A nanobody against a Pseudomonas TubC docking domain protein

The target was a TubC N-terminal docking domain-containing protein from Pseudomonas, possibly one domain of the full chain. Its site was a largely helical surface, mixing hydrophobic patches with polar and charged side chains. All structures and outcomes here were computed, and none was measured.

Target sequence: MTTTEVLNMAVGDGVVLKLDGINLIWSADHQPPNELLSELKAHKPAIVQALRRQWLVGVAALLECEPAYLLEQEFIDHHDLDEQCGISPHYAARLIRSHPKWPHL

Starting nanobody sequence: QVQLVESGGGLVQAGGSLRLSCAASGNILGFGVMGWYRQTPGSQRELVATIFSLFGAYAGNTNYVDSVKGRFTISGDNAKNTVYLQMSSLKPEDTAVYYCNLVGIDIDNPDDYDYWGQGTQVTVSS

Predicted complex (target, then binder):
Amino acid sequence: MTTTEVLNMAVGDGVVLKLDGINLIWSADHQPPNELLSELKAHKPAIVQALRRQWLVGVAALLECEPAYLLEQEFIDHHDLDEQCGISPHYAARLIRSHPKWPHL
Amino acid sequence: QVQLVESGGGLVQAGGSLRLSCAASGNILGFGVMGWYRQTPGSQRELVATIFSLFGAYAGNTNYVDSVKGRFTISGDNAKNTVYLQMSSLKPEDTAVYYCNLVGIDIDNPDDYDYWGQGTQVTVSS
Repeated sequence: MTTTEVLNMAVGDGVVLKLDGINLIWSADHQPPNELLSELKAHKPAIVQALRRQWLVGVAALLECEPAYLLEQEFIDHHDLDEQCGISPHYAARLIRSHPKWPHL
Repeated sequence: QVQLVESGGGLVQAGGSLRLSCAASGNILGFGVMGWYRQTPGSQRELVATIFSLFGAYAGNTNYVDSVKGRFTISGDNAKNTVYLQMSSLKPEDTAVYYCNLVGIDIDNPDDYDYWGQGTQVTVSS
């Protein structure tokens, strides 16, 4: 299965996925099928990377800048992606806006 | 490709309400961030509200700029591939062209390009 197909299966089964740092956490009001859990485990690295990209895009949207700008100016680096994706994009944007080097336009 | 079509704009009296819709052709349930922006003549587009796609860890997470917080609500409907902006307590300064935006993420291939609708005019008379 592709990673997209695994994520669609999880959503269709009512499984909620979250990031806690580098960890993928799931919850549901039932026991998911063993096949789905196996696919989530097999695709975990790709799922984590995709959710980090979504988080970064969300932070950039709130800051009204390009995602690449945050990486190029080092407001966000790979350590931040490993640790910061566990917090809301809104809170992350507030932290970045408060940075002394952030251009206040 | 994703195409976004806004509707629901019009003329309304101050204190009134409107609901904007953004219908997407394609899979809106892909990874991405949906947003509403507005623009007045002579100004740059400004963010109004965002919602994370109904797919992924932050699905349904919403954020608003201060000037609309408590008056506007962004929401989504998976079954209709549609995002809404419910606007209440409208003020003359809310007069603008409202644009729907999707910053899309392709899991299999990078896709960092914005998708924009054509815009819908909202005019709030005093």

The binder was a 126-residue VHH, numbered sequentially along its chain rather than by an antibody scheme. Each step changed the template, meaning the best design so far.

Carrying F52Y and G56A in CDR2, the binder was predicted to be weaker than the template. Its Phe52 had rested against target Gln54, Gly58 and Pro89, while Gly56 only grazed Leu17, Leu51 and Gln54. The added hydroxyl or methyl might have crowded the site, but the variant could not be placed reliably, and the two effects were inseparable.

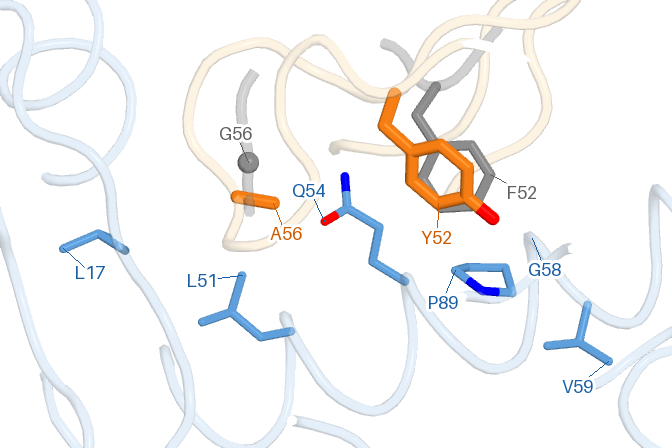
F52Y and G56A near target Leu51, Gln54, Gly58 and Pro89, with old side chains gray, new ones orange and target residues blue. These views use one predicted model apiece and draw its polar contacts as dashes; the discussion ignores those that don't recur across predictions.

In simulations of the complex, the T50I and G56A variant was predicted to bind less favorably than the template. Binder Thr50, in CDR2, had made only slight contact with target Ala61 and Leu62. Isoleucine might seem suited to such greasy neighbors, but no dependable pose emerged to show it reaching them.

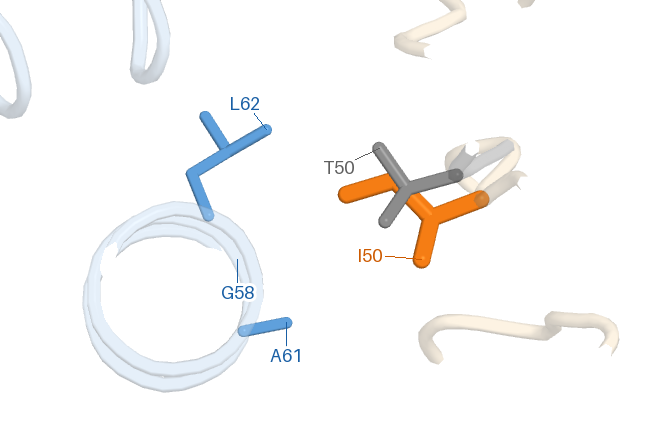
T50I beside target Gly58, Ala61 and Leu62.

Binding was evaluated for D108E with D111S, which was predicted to hurt it badly. These CDR3 aspartates had only brushed target Thr4 and Arg53, respectively. Removing a negative charge near the arginine may have mattered, but such light contacts, with no clear new pose, did not explain the loss.

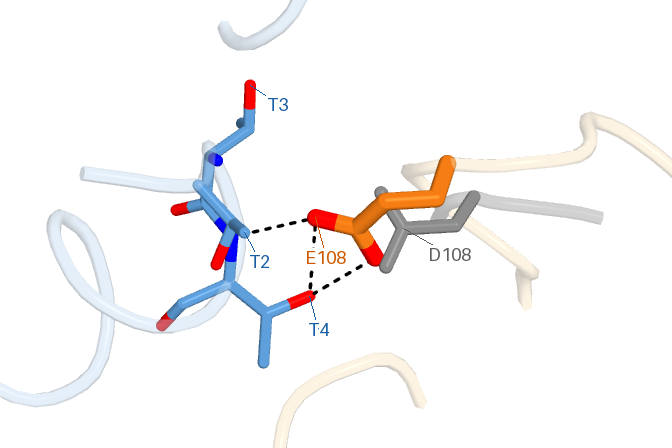
D108E beside target Thr2, Thr3 and Thr4.

With G56A alone, the binder was expected to be weaker than the template, and its placement was uncertain. This change could therefore have accounted for both earlier losses involving it, leaving F52Y and T50I unjudged. Glycine may have allowed CDR2 a backbone turn, or a close approach to target Leu51 and Gln54, that alanine hindered.

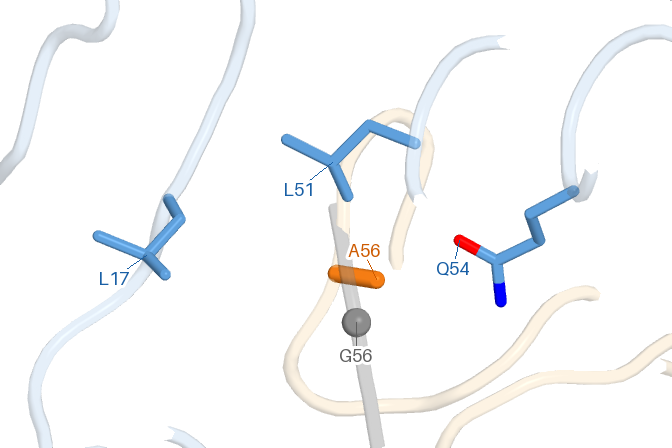
G56A near target Leu17, Leu51 and Gln54.

The F31L variant was predicted to bind more favorably and became the template. In CDR1, Phe31 had lain against target Ala50, Leu51 and Gln54, and leucine kept Ala50 and Gln54. Binder Ala57 also lost its packing on target Leu51, and Ile105 on Val57. The contacts thus did not explain the gain, though a smaller hydrophobic side chain may have fitted the helix more comfortably.

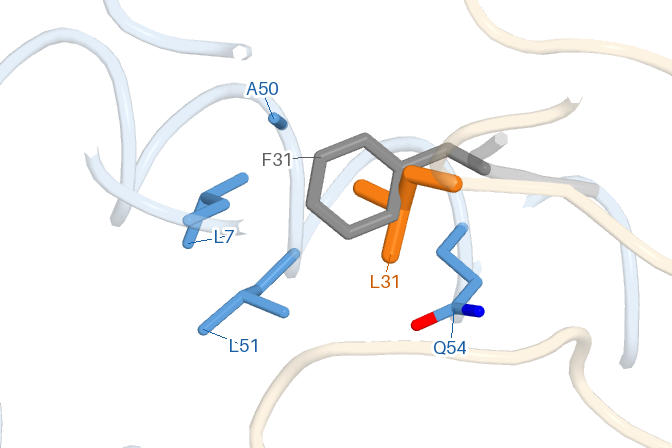
F31L against target Ala50, Leu51 and Gln54.

The next change, D108I, was predicted to hurt binding severely. Binder Asp108 had hovered by target Thr2, Thr3 and Thr4, where the first turn of a helix exposes backbone NH groups and often welcomes a carboxylate. Isoleucine could offer them no acceptor, a plausible reason, although the variant had no trustworthy pose.

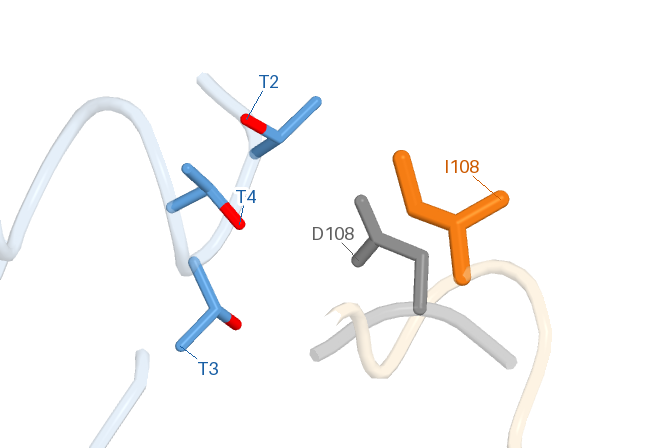
D108I near target Thr2, Thr3 and Thr4.

Carrying F55Y, the binder was expected to be far weaker than the template. Phe55 in CDR2 had pressed against target Leu7 and Val11. No reliable complex was obtained, but tyrosine's hydroxyl may have been too bulky or too costly to bury on this hydrophobic patch.

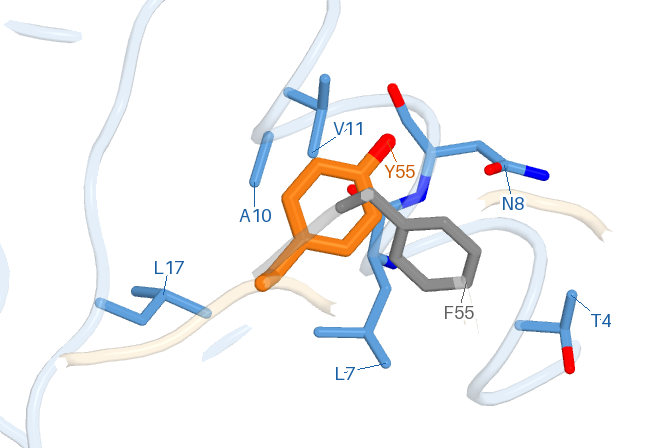
F55Y laid onto the earlier design's pose, near target Thr4, Leu7, Asn8 and Val11.

In the modelled complex, the D108E and P110L variant was predicted to bind more favorably, and both CDR3 changes were kept. Where aspartate had scarcely reached, Glu108 packed against target Thr3 and hydrogen-bonded to the backbone of Thr3 and Thr4 and to the Thr4 side chain, effectively capping the helix. Binder Leu110 gave up proline's backbone hydrogen bond to target Arg53 but settled against Gln49 and Ala50. Neither change could be credited alone. The result cast suspicion on D111S in the earlier pairing, though the background had differed.

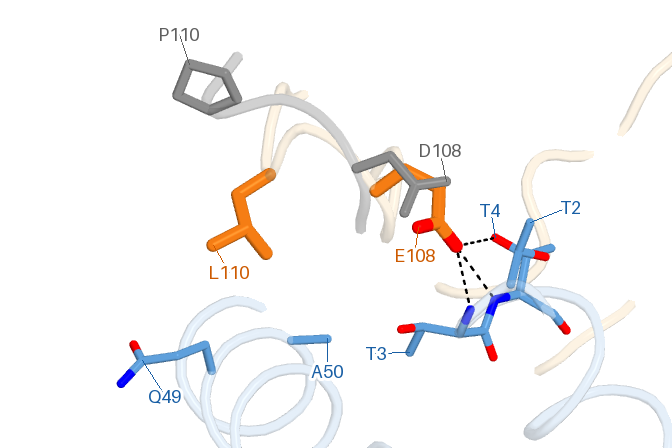
D108E and P110L with target Thr3, Thr4, Gln49 and Ala50.

Binding was evaluated for I105V with D112E, which was predicted to hurt it greatly. In CDR3, Ile105 had packed against target Arg53 and Gln54, and Asp112 had formed a salt bridge with Arg53. Both changes were conservative, one shortening a side chain and the other lengthening one, yet the complex could no longer be modelled with confidence.

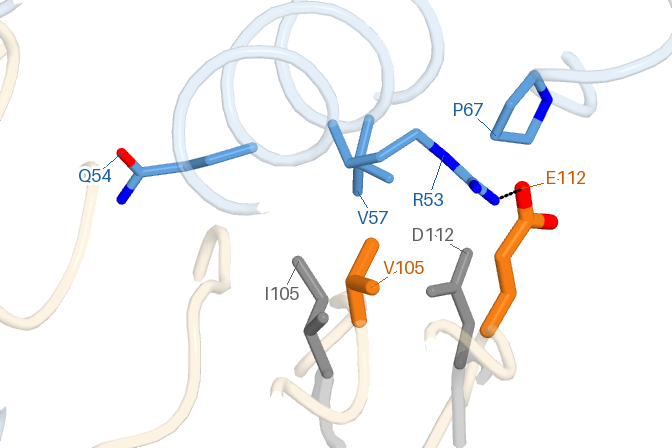
I105V and D112E near target Arg53, Gln54, Val57 and Pro67.

With D112E alone, the binder was predicted to be stronger, and it became the template. Glutamate kept the salt bridge to target Arg53 and added packing on Val57, presumably through its extra methylene. Binder Leu110 recovered the backbone hydrogen bond to Arg53, while Ile107 lost its packing on target Ala50. This implicated I105V in the preceding loss, perhaps because valine was too short to fill its place.

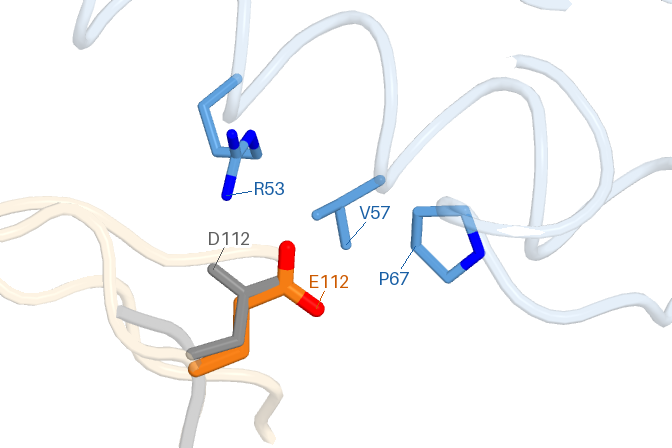
D112E with target Arg53, Val57 and Pro67.

The I105Y and E112F variant was computed to bind far less favorably than the template. Ile105 had covered target Arg53, Gln54 and Val57, but tyrosine kept only Arg53. Phe112 spread over target Arg53, Leu56, Val57 and Pro67 at the expense of the salt bridge. The binder shifted, gaining some contacts elsewhere but losing the backbone hydrogen bond from its Gly32 to target Gln54. More aromatic surface apparently did not make up for the lost charge pairing and fit.

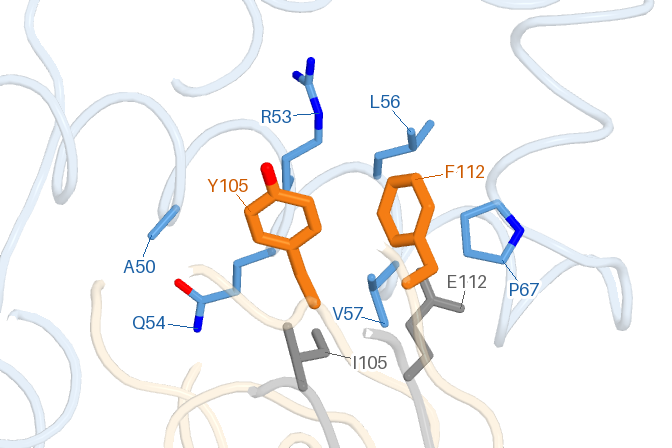
I105Y and E112F with target Arg53, Gln54, Leu56, Val57 and Pro67.

The CDR2 pair S53Q and A57N was predicted to help binding and was carried forward. Binder Gln53 kept serine's backbone hydrogen bond to target Gln54, and Asn57, like alanine, only skimmed target Val11. The contacts offered no explanation, and neither change was tested alone.

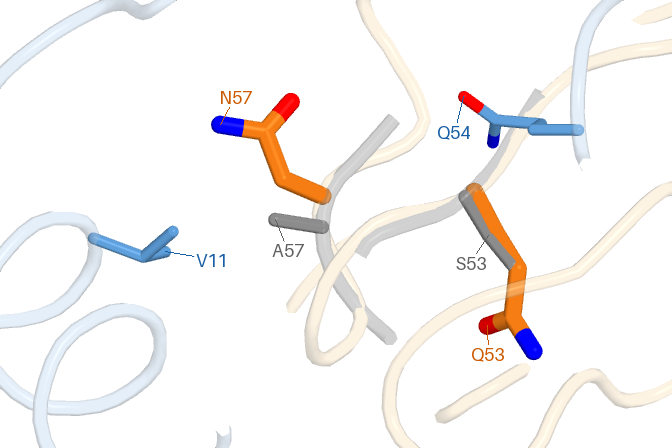
S53Q and A57N near target Val11 and Gln54.

Carrying V33A and I107L, the binder was expected to be much weaker than the template. Val33 in CDR1 had sat on target Gln54, Val57 and Gly58, and Ile107 in CDR3 on Thr3, Thr4 and Leu7. Alanine could have left a gap and leucine could have branched in the wrong place, but the pose was too uncertain to tell.

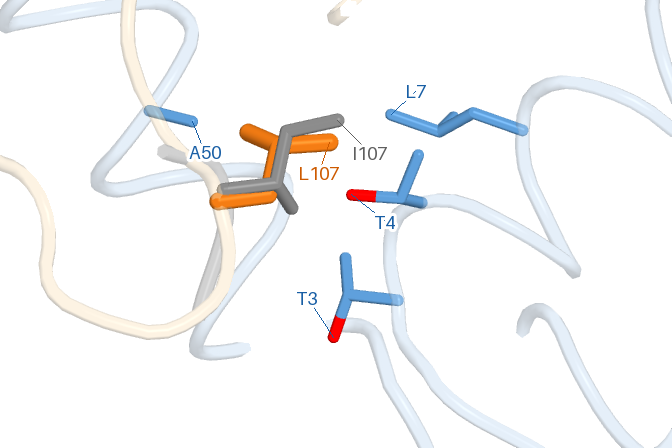
I107L near target Thr3, Thr4, Leu7 and Ala50.

In simulations, the G32R and L110I variant was predicted to bind far less favorably and found no convincing pose. Binder Gly32 had made its backbone hydrogen bond to target Gln54, an approach that may have left no room for arginine. Leu110 had lain along target Gln49, Ala50 and Arg53, and isoleucine's branch near the backbone might have disturbed that fit. Either could have been responsible.

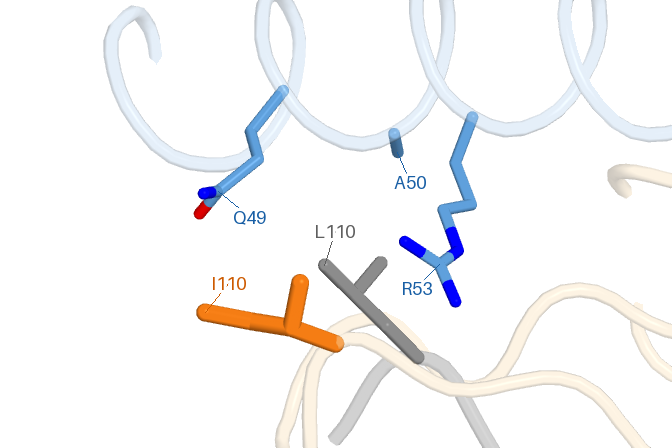
L110I beside target Gln49, Ala50 and Arg53.

Binding was evaluated for I105R, which was predicted to hurt it sharply, with no reliable placement. The change put a long, positive side chain where isoleucine had nestled against target Arg53, Gln54 and Val57. Repulsion from Arg53 may have contributed, but the valine and tyrosine variants suggested that isoleucine's shape mattered too.

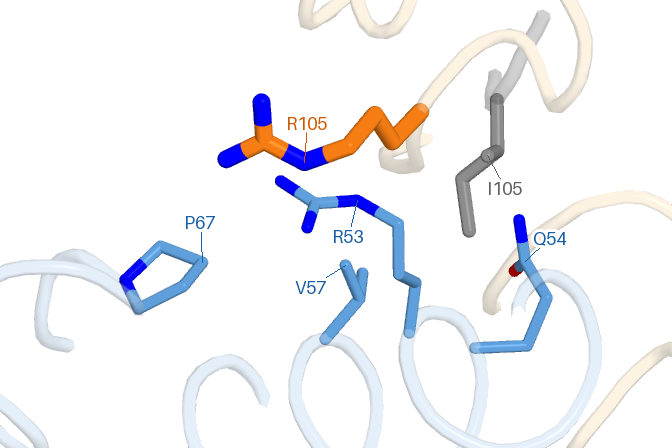
I105R near target Arg53, Gln54 and Val57.

With F55Q, the binder was predicted to be far weaker than the template. Phenylalanine had by then covered target Thr4, Leu7, Asn8 and Val11. Glutamine still touched Leu7 and Val11 and hydrogen-bonded to Asn8 and the Thr4 backbone. Binder Leu31 gained target Leu51, but Ile107 lost Thr4 and Glu112 lost Val57. Together with F55Y, this suggested that the patch preferred a wholly nonpolar ring, even over new hydrogen bonds.

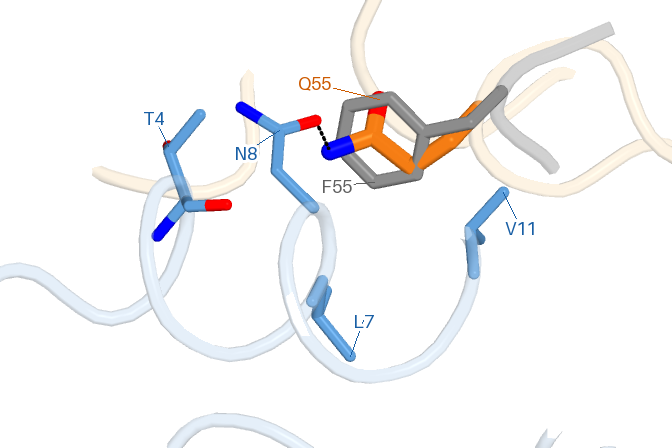
F55Q with target Thr4, Leu7, Asn8 and Val11.

The L31G variant was computed to bind far less favorably than the template. Leucine had packed against target Ala50 and Gln54, whereas glycine hardly met Gln54. The binder shifted, and its Asn57 and Tyr58 found new contacts, but the backbone hydrogen bonds from Gly32 to target Gln54 and from Leu47 to target Glu64 disappeared. Position 31 seemed to need some hydrophobic bulk to seat CDR1, with leucine the best size tried.

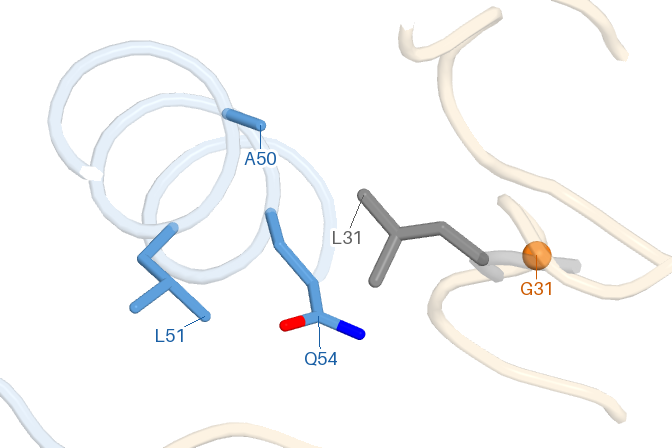
L31G near target Ala50, Leu51 and Gln54.

The best design overall carried F31L, S53Q, A57N, D108E, P110L and D112E. It was predicted to bind far better than the starting nanobody, with a confidently modelled interface.

Final sequence: QVQLVESGGGLVQAGGSLRLSCAASGNILGLGVMGWYRQTPGSQRELVATIFQLFGNYAGNTNYVDSVKGRFTISGDNAKNTVYLQMSSLKPEDTAVYYCNLVGIDIENLDEYDYWGQGTQVTVSS

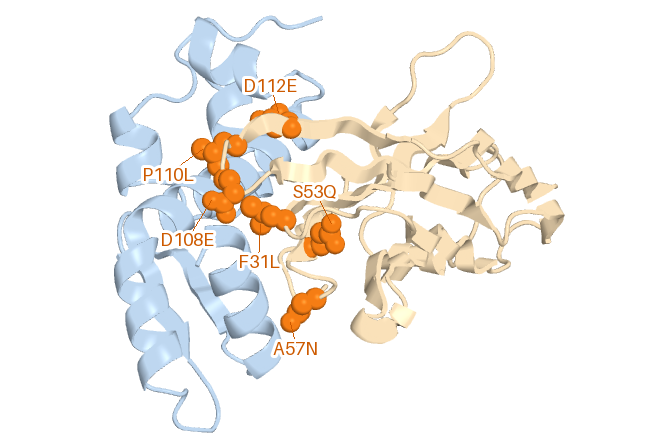
The whole final complex, with the target pale blue, the binder pale orange and side chains that differ from the start as orange spheres.

For this target, the predictions favored close hydrophobic cover of the helix running from Gln49 to Leu62, supplied by binder Leu31, Val33, Phe52, Ile105 and Leu110. Target Gln54 lay at the center, in backbone hydrogen bonds with binder Gly32 and Gln53, while framework Leu47 and Asn63 held the edge around target Leu62, Glu64 and His90. On the target's first helix, the models favored phenylalanine at binder position 55 over Leu7 and Val11, with Ile107 alongside. They also favored long acidic side chains at 112, facing target Arg53, and, less certainly, at 108, capping Thr3 and Thr4.

The predictions argued against polar groups at binder position 55, a side chain at 56, glycine at 31, isoleucine at 108 and every tried replacement of Ile105. Changes at 32, 33, 107 and 111, isoleucine at 110 and the loss of the charge at 112 also warranted caution, though each was seen only in a pair.